# Designing a nanobody against a TrfB repressor domain protein

The target is a bacterial TrfB transcriptional repressor protein domain-containing protein.

Target sequence: MSETVKSQKQTRVRCSDEQFLEAVFSSKTYAEVAEKTGQKVASTMARYSRTKKALAAKGVELPEMERKKPNRTVDNVANMAAIVERLKAYHSNT

Starting nanobody, numbered sequentially along its chain: DVQLQESGGGLVQAGGSLRLSCAASGSTSSIFNRGWWRQAPGKEREFVARIYFNGNIELADSVKGRFTISIDSAENTLALQMNRLKPEDTAVYYCFALSYTYYWGQGTQVTVSS

Every structure here, and every gain, loss or tie, is computed rather than measured.

## The aromatic residues around target Lys36

The first candidate carries Phe32→Ala and Tyr52→Thr. In the starting binder, Phe32 of CDR1 rests against target Glu22, Ala23 and Lys36, while Tyr52 of CDR2 covers target Lys36, Thr37 and Gly38. The change seems to hurt predicted binding badly. The binder can no longer be placed reliably, probably because two small side chains cannot fill the space the rings leave.

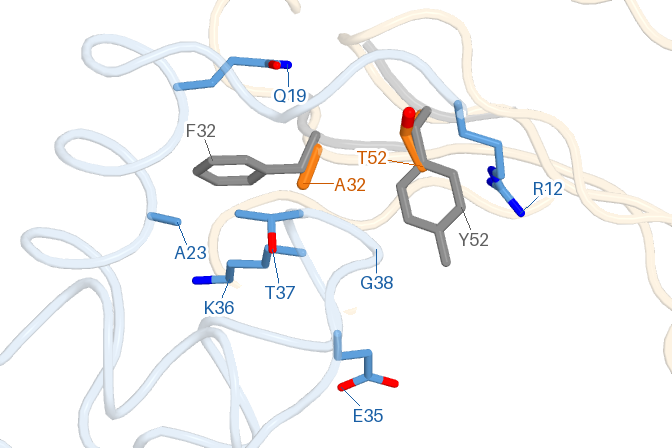
Phe32→Ala and Tyr52→Thr overlaid on the parent's pose, with old side chains gray, new ones orange and target residues, including Ala23, Lys36 and Thr37, blue. The close-ups each come from a single predicted structure, whose polar contacts are dashed; the text goes by what most predictions agree on, which may be fewer bonds.

The next candidate combines Phe32→Tyr with Leu98→Tyr and Tyr102→Leu in CDR3. Leu98 lies against target Glu35 and Lys36, sharing the latter with Phe32, and Tyr102 touches and hydrogen-bonds to Glu35. The modelled grip loosens sharply, and no dependable pose emerges. Crowding by the new tyrosines or loss of the hydrogen bond could be responsible.

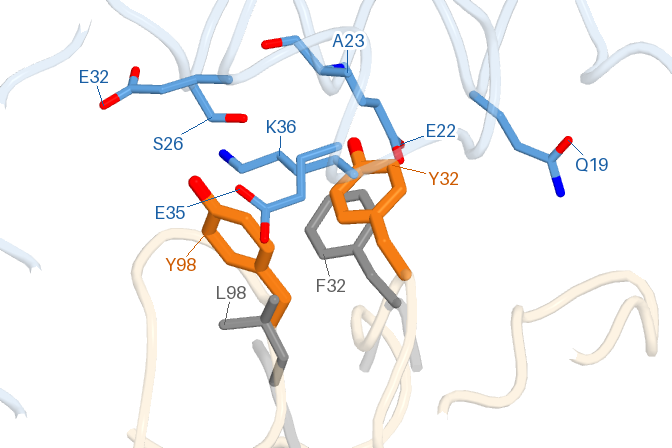
Phe32→Tyr and Leu98→Tyr beside target Glu22, Ala23, Glu35 and Lys36.

## The edge of CDR2 and the CDR3 loop

Ile57→Phe alters a CDR2 residue with no consistent target contact. The predicted outcome is a more stable complex, and this candidate becomes the parent, the design on which further mutations are made. The binder repositions, laying Phe57 along target Gln8, Lys9 and Gln10, with hydrogen bonds from its backbone to target Gln10 and Arg12. In the binder's framework, Thr68 now touches target Gln8, and the Ile69 backbone hydrogen-bonds to it. The broad ring may steady this target loop enough for those bonds to form.

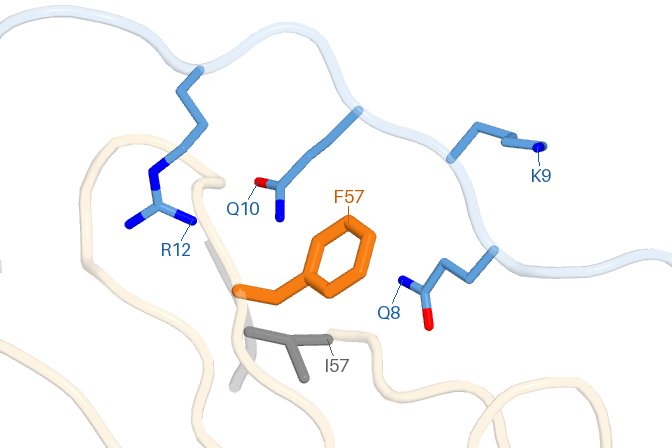
Ile57→Phe with target Gln8, Lys9, Gln10 and Arg12.

Tyr100→Glu and Tyr102→Arg replace the CDR3 rings that meet target Ser26 and Glu35, respectively. Against the parent, predicted binding is stronger, and both mutations are kept. Glu100 only grazes target Ser26 and Lys36, while Arg102 forms a salt bridge with target Glu35, which binder Arg50 now also touches. Pairing opposite charges is a plausible reason, though neither mutation is tested alone.

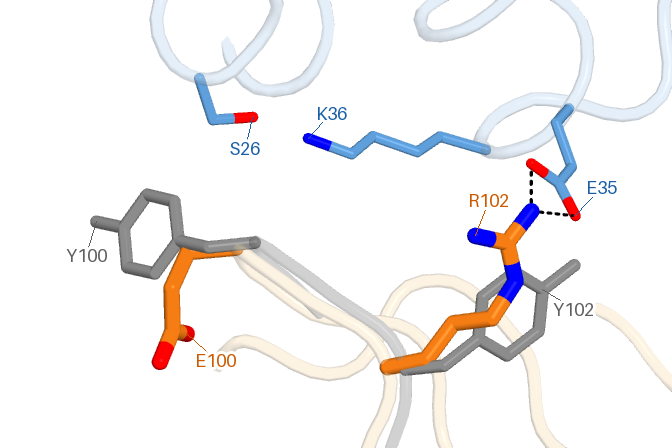
Tyr100→Glu and Tyr102→Arg near target Ser26, Glu35 and Lys36.

## The backbone contacts of CDR1 and CDR2

Asn33→Arg comes with Arg102→Gly. Binder Asn33 hydrogen-bonds to the backbone of target Glu35 and Lys36, and Arg102 pairs with the Glu35 side chain. This variant's computed affinity falls far below the parent's, with no credible placement. Glycine cannot make the salt bridge, and arginine is probably too long to reproduce the asparagine's bonds.

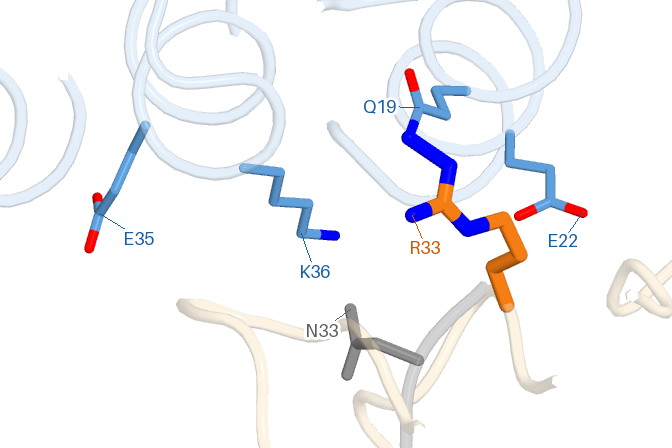
Asn33→Arg with target Gln19, Glu22, Glu35 and Lys36.

Phe57→Thr replaces the ring lying along target Gln8 to Gln10. In the prediction, the change seems to hurt. The binder shifts, and Thr57 merely brushes target Arg12, although binder Arg50 gains a hydrogen bond to the backbone of target Glu35. Position 57 loses its backbone bonds too, which suggests that they depend on the side chain's packing.

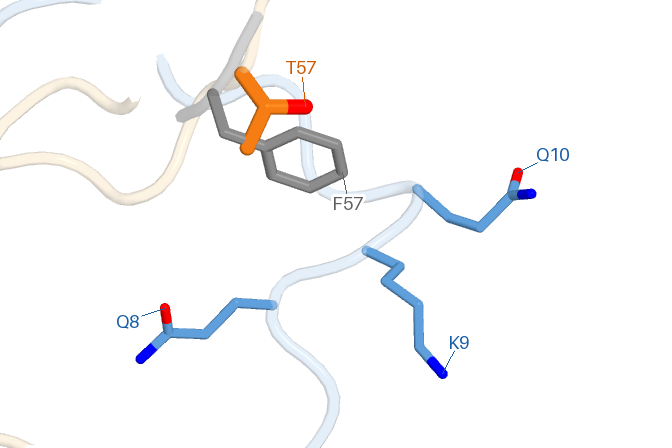
Phe57→Thr beside target Gln8, Lys9 and Gln10.

Tyr52→Asn and Phe57→Asn put small amides in place of the rings covering target Lys36 to Gly38 and Gln8 to Gln10. The predicted grip loosens greatly. The pose becomes uncertain, likely because two separate patches lose packing surface at once.

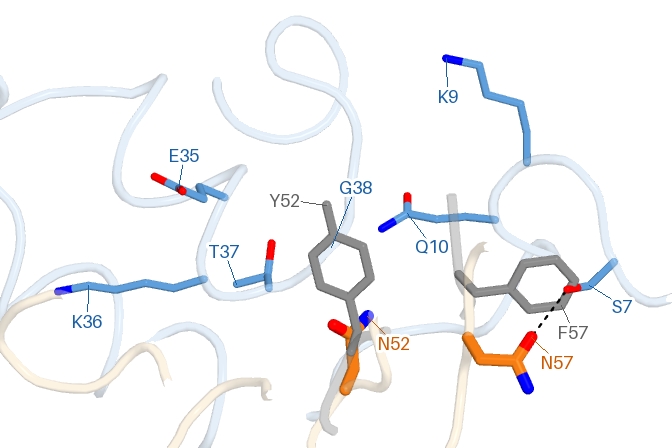
Tyr52→Asn and Phe57→Asn with target Lys9, Gln10, Lys36 and Thr37.

Asn33→Thr changes only the binder's amide that bonds to the backbone of target Glu35 and Lys36. The computed outcome is a severely destabilized complex with no clear arrangement. Threonine can also hydrogen-bond, but backbone groups have little freedom to adjust, so this site may need asparagine's particular reach and geometry.

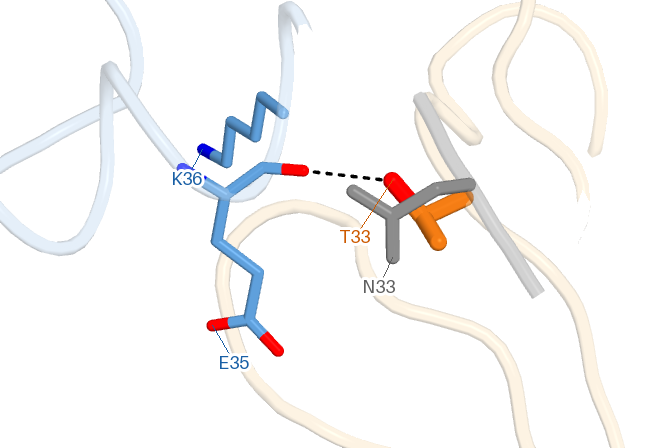
Asn33→Thr next to target Glu35 and Lys36.

## CDR1 and CDR3 at the target's helices

Phe32→Trp, Ser99→Ala and Thr101→Gly arrive together. Phe32 sits against target Glu22, Ala23 and Lys36, Ser99 skims Lys36, and Thr101 has no lasting contact. Compared with the parent, modelled binding is stronger, and all three are carried forward. Trp32 meets the same three target residues, neither Ala99 nor Gly101 makes steady contact, and binder Arg50 loses its packing against target Glu35. The larger ring may cover the helical surface better, or CDR3 may bend more comfortably; the contacts do not settle which.

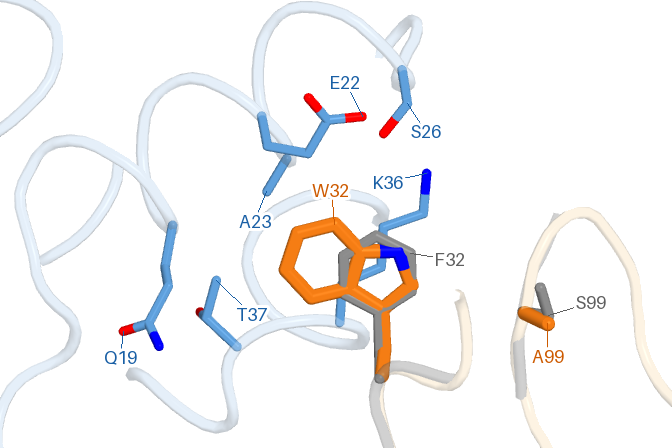
Phe32→Trp and Ser99→Ala near target Glu22, Ala23 and Lys36, with the old binder overlaid on the new pose.

Trp32→Phe and Phe57→Thr alter both the ring on that helical surface and the ring along target Gln8 to Gln10. The variant's predicted affinity drops far below the parent's. In a shifted pose, Phe32 keeps the same partners, but Thr57 only just reaches target Thr11. Phe57→Thr alone costs less in an earlier parent, so the tryptophan may also contribute.

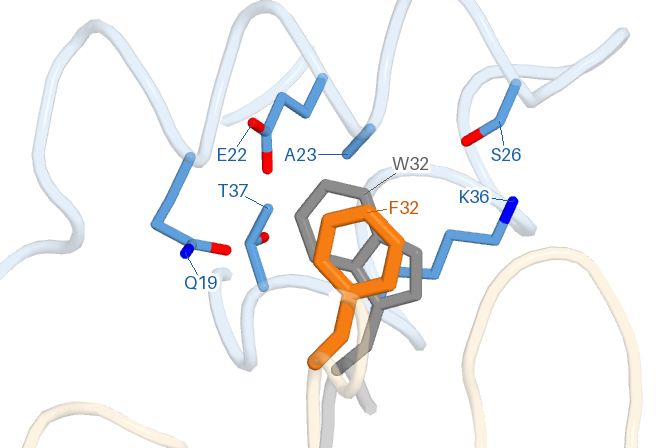
Trp32→Phe among target Glu22, Ala23 and Lys36.

Leu98→Asp puts a charge where leucine leans on target Glu35 and Lys36. The change seems to hurt predicted binding heavily, leaving no trustworthy pose. Leucine probably covers the nonpolar stems of these charged residues, whereas aspartate offers less surface and may repel Glu35.

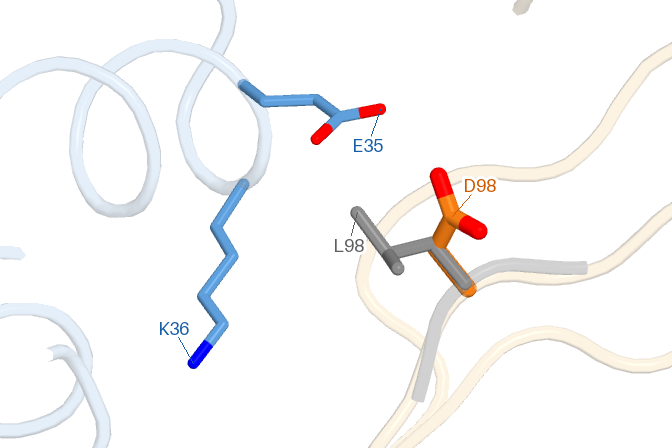
Leu98→Asp overlaid on the parent's pose beside target Glu35 and Lys36.

## Across the face of CDR2

Tyr52→Asp exchanges the ring over target Lys36, Thr37 and Gly38 for a short acid. The computed grip loosens drastically, and the binder finds no convincing position. Any attraction to Lys36 apparently cannot repay the lost packing and the cost of stripping water from a charge.

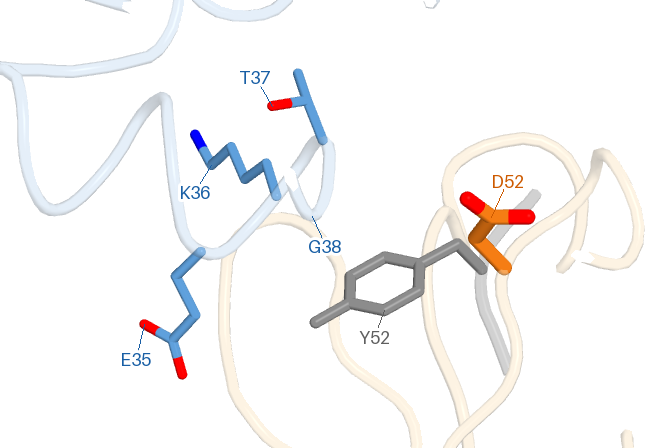
Tyr52→Asp superimposed on the parent's pose at target Lys36, Thr37 and Gly38.

Asn56→Asp is paired with Phe57→Val. Binder Asn56 lies against target Arg12 and hydrogen-bonds to the backbone of target Val13, while Phe57 covers the nearby Gln8 to Gln10 stretch. The predicted outcome is a much less stable complex of uncertain geometry. Aspartate lacks asparagine's side-chain hydrogen-bond donor, and valine lacks the ring's breadth; either could matter.

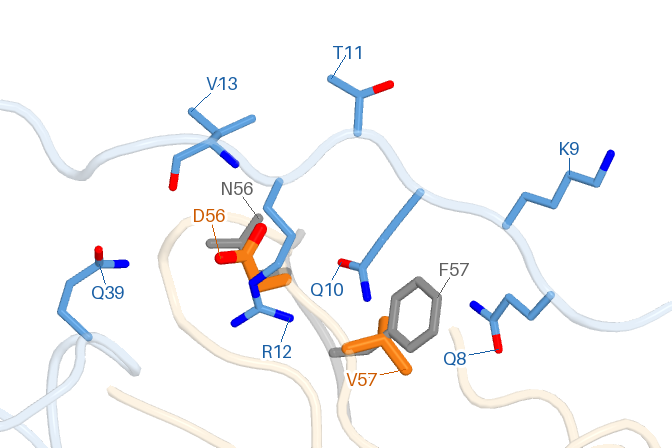
Asn56→Asp and Phe57→Val overlaid on the parent's pose along target Gln8 to Val13.

Tyr52→Arg places a long, positive side chain where tyrosine covers target Lys36 to Gly38. Relative to the parent, expected binding is far weaker, and no reliable pose results. Arginine may be repelled by Lys36, but since aspartate also fares badly, loss of the ring is the simpler explanation.

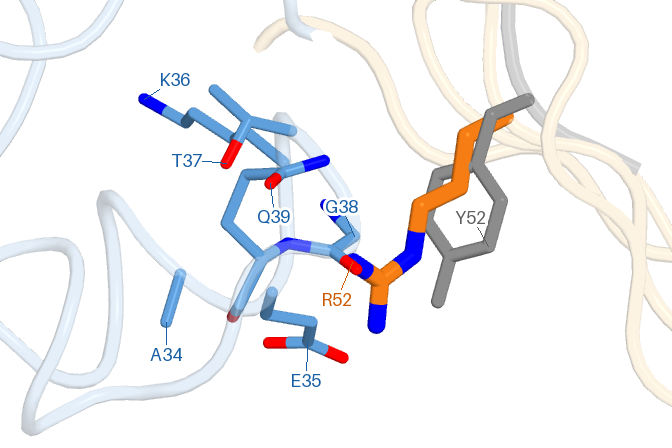
Tyr52→Arg laid onto the parent's pose near target Glu35 to Gly38.

Phe53→Gln changes the ring resting on target Gln19. The variant's computed affinity roughly matches that of the parent, which is retained. Gln53 hydrogen-bonds to Gln19, while binder Tyr52 loses its packing against target Lys36. The new polar contact may offset the lost packing.

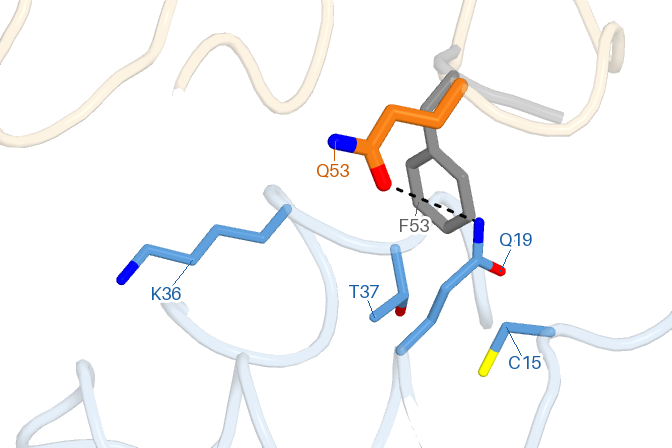
Phe53→Gln with target Cys15, Gln19, Lys36 and Thr37.

Tyr52→Leu offers target Lys36, Thr37 and Gly38 a smaller nonpolar partner. The change seems to hurt modelled binding. Leu52 touches all three only lightly, and binder Asn33 loses its bond to the Lys36 backbone. Binder Arg50 trades a salt bridge with target Glu35 for a hydrogen bond to that residue's backbone. Hydrophobicity alone appears insufficient, and the flat ring may also help align neighbouring contacts.

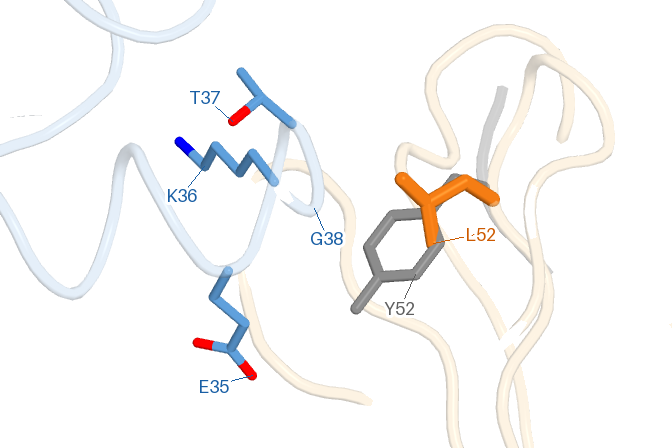
Tyr52→Leu facing target Glu35, Lys36, Thr37 and Gly38.

## CDR2 and CDR3 at target Val13, Gln19 and Glu35

Phe53→Leu, Leu98→Val and Arg102→Pro alter, in turn, the contact with target Gln19, the packing against target Glu35 and Lys36, and a salt bridge to Glu35. The predicted grip loosens severely, with no well-defined pose. Proline removes the charge and may distort CDR3, but the two smaller hydrophobic residues could share the blame.

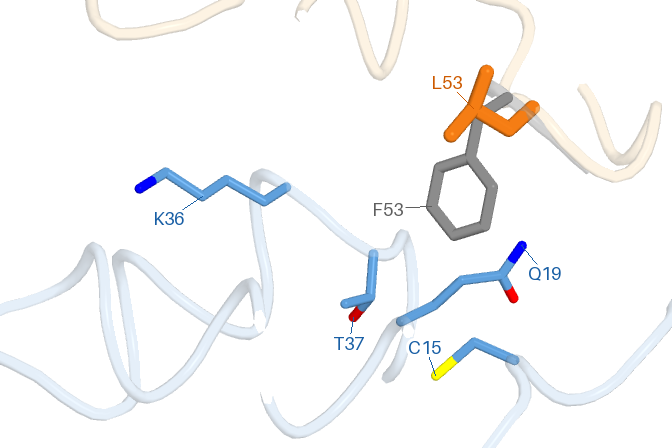
Phe53→Leu overlaid on the parent's pose near target Cys15 and Gln19.

Asn56→Ala and Arg102→His replace the binder's amide at target Arg12 and Val13 and a charged partner of target Glu35. The modelled outcome is a strongly destabilized complex. The binder moves, Ala56 settles against target Thr11, and His102 makes a hydrogen bond to Glu35 in place of the salt bridge. Binder Asn33 and Tyr52 lose their respective bond and packing to target Lys36, and Phe57 loses its backbone bond to target Gln10. The local changes appear to pull other contacts out of register.

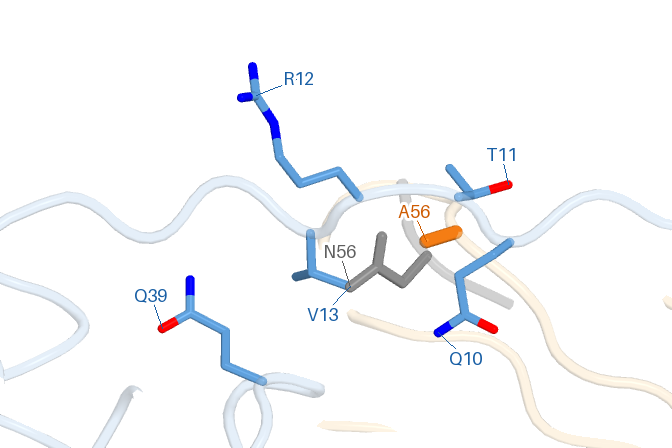
Asn56→Ala beside target Thr11, Arg12 and Val13.

Phe53→Ser and Asn56→His change the ring on target Gln19 and the amide bonded to the backbone of target Val13. Against the parent, predicted binding is much weaker, and the placement is unresolved. Since position 53 tolerates glutamine, a poor fit of histidine is plausible, but serine's small size cannot be ruled out.

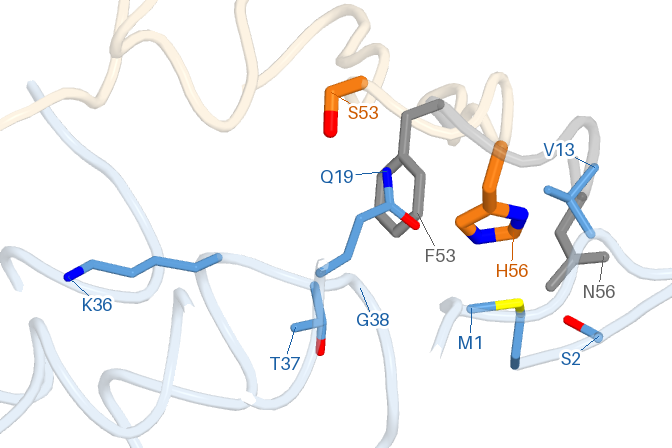
Phe53→Ser and Asn56→His with target Val13, Gln19 and Thr37.

## The whole interface

The best design carries Phe32→Trp, Ile57→Phe, Ser99→Ala, Tyr100→Glu, Thr101→Gly and Tyr102→Arg. It is predicted to bind far better than the starting nanobody, with moderate confidence in the modelled interface.

Final sequence: DVQLQESGGGLVQAGGSLRLSCAASGSTSSIWNRGWWRQAPGKEREFVARIYFNGNFELADSVKGRFTISIDSAENTLALQMNRLKPEDTAVYYCFALAEGRYWGQGTQVTVSS

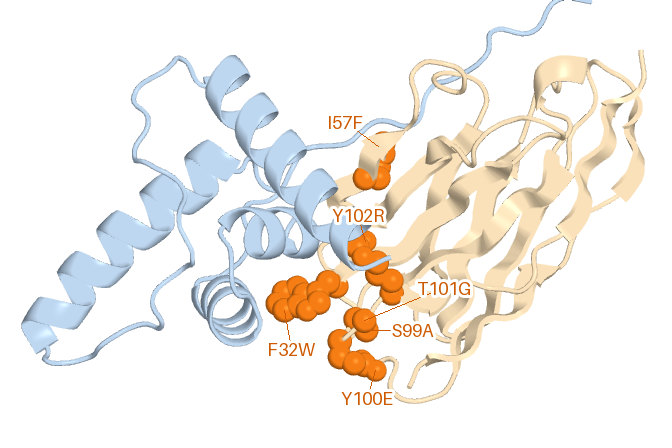
The final complex, with the target pale blue, the binder pale orange and side chains that differ from the start as orange spheres.

The predictions favor a binder that holds two regions of the target. On the helical surface around target Glu35 and Lys36, they favor a large aromatic at binder position 32, asparagine at 33 for backbone hydrogen bonds, and tyrosine at 52 and leucine at 98 for packing. Binder arginines at 50 and 102 complement target Glu35, although the gains with Trp32 and Arg102 come only alongside other mutations. Along the target loop from Gln8 to Val13, the predictions favor phenylalanine at binder position 57 and asparagine at 56, with the unmutated Asn54 also bonding to the Val13 backbone. Binder position 53 accepts either phenylalanine or glutamine opposite target Gln19.

The predictions disfavor smaller or charged replacements for the ring at 52, small side chains at 57, an acid at 98, and mutations that disturb the hydrogen bonds to the target's backbone.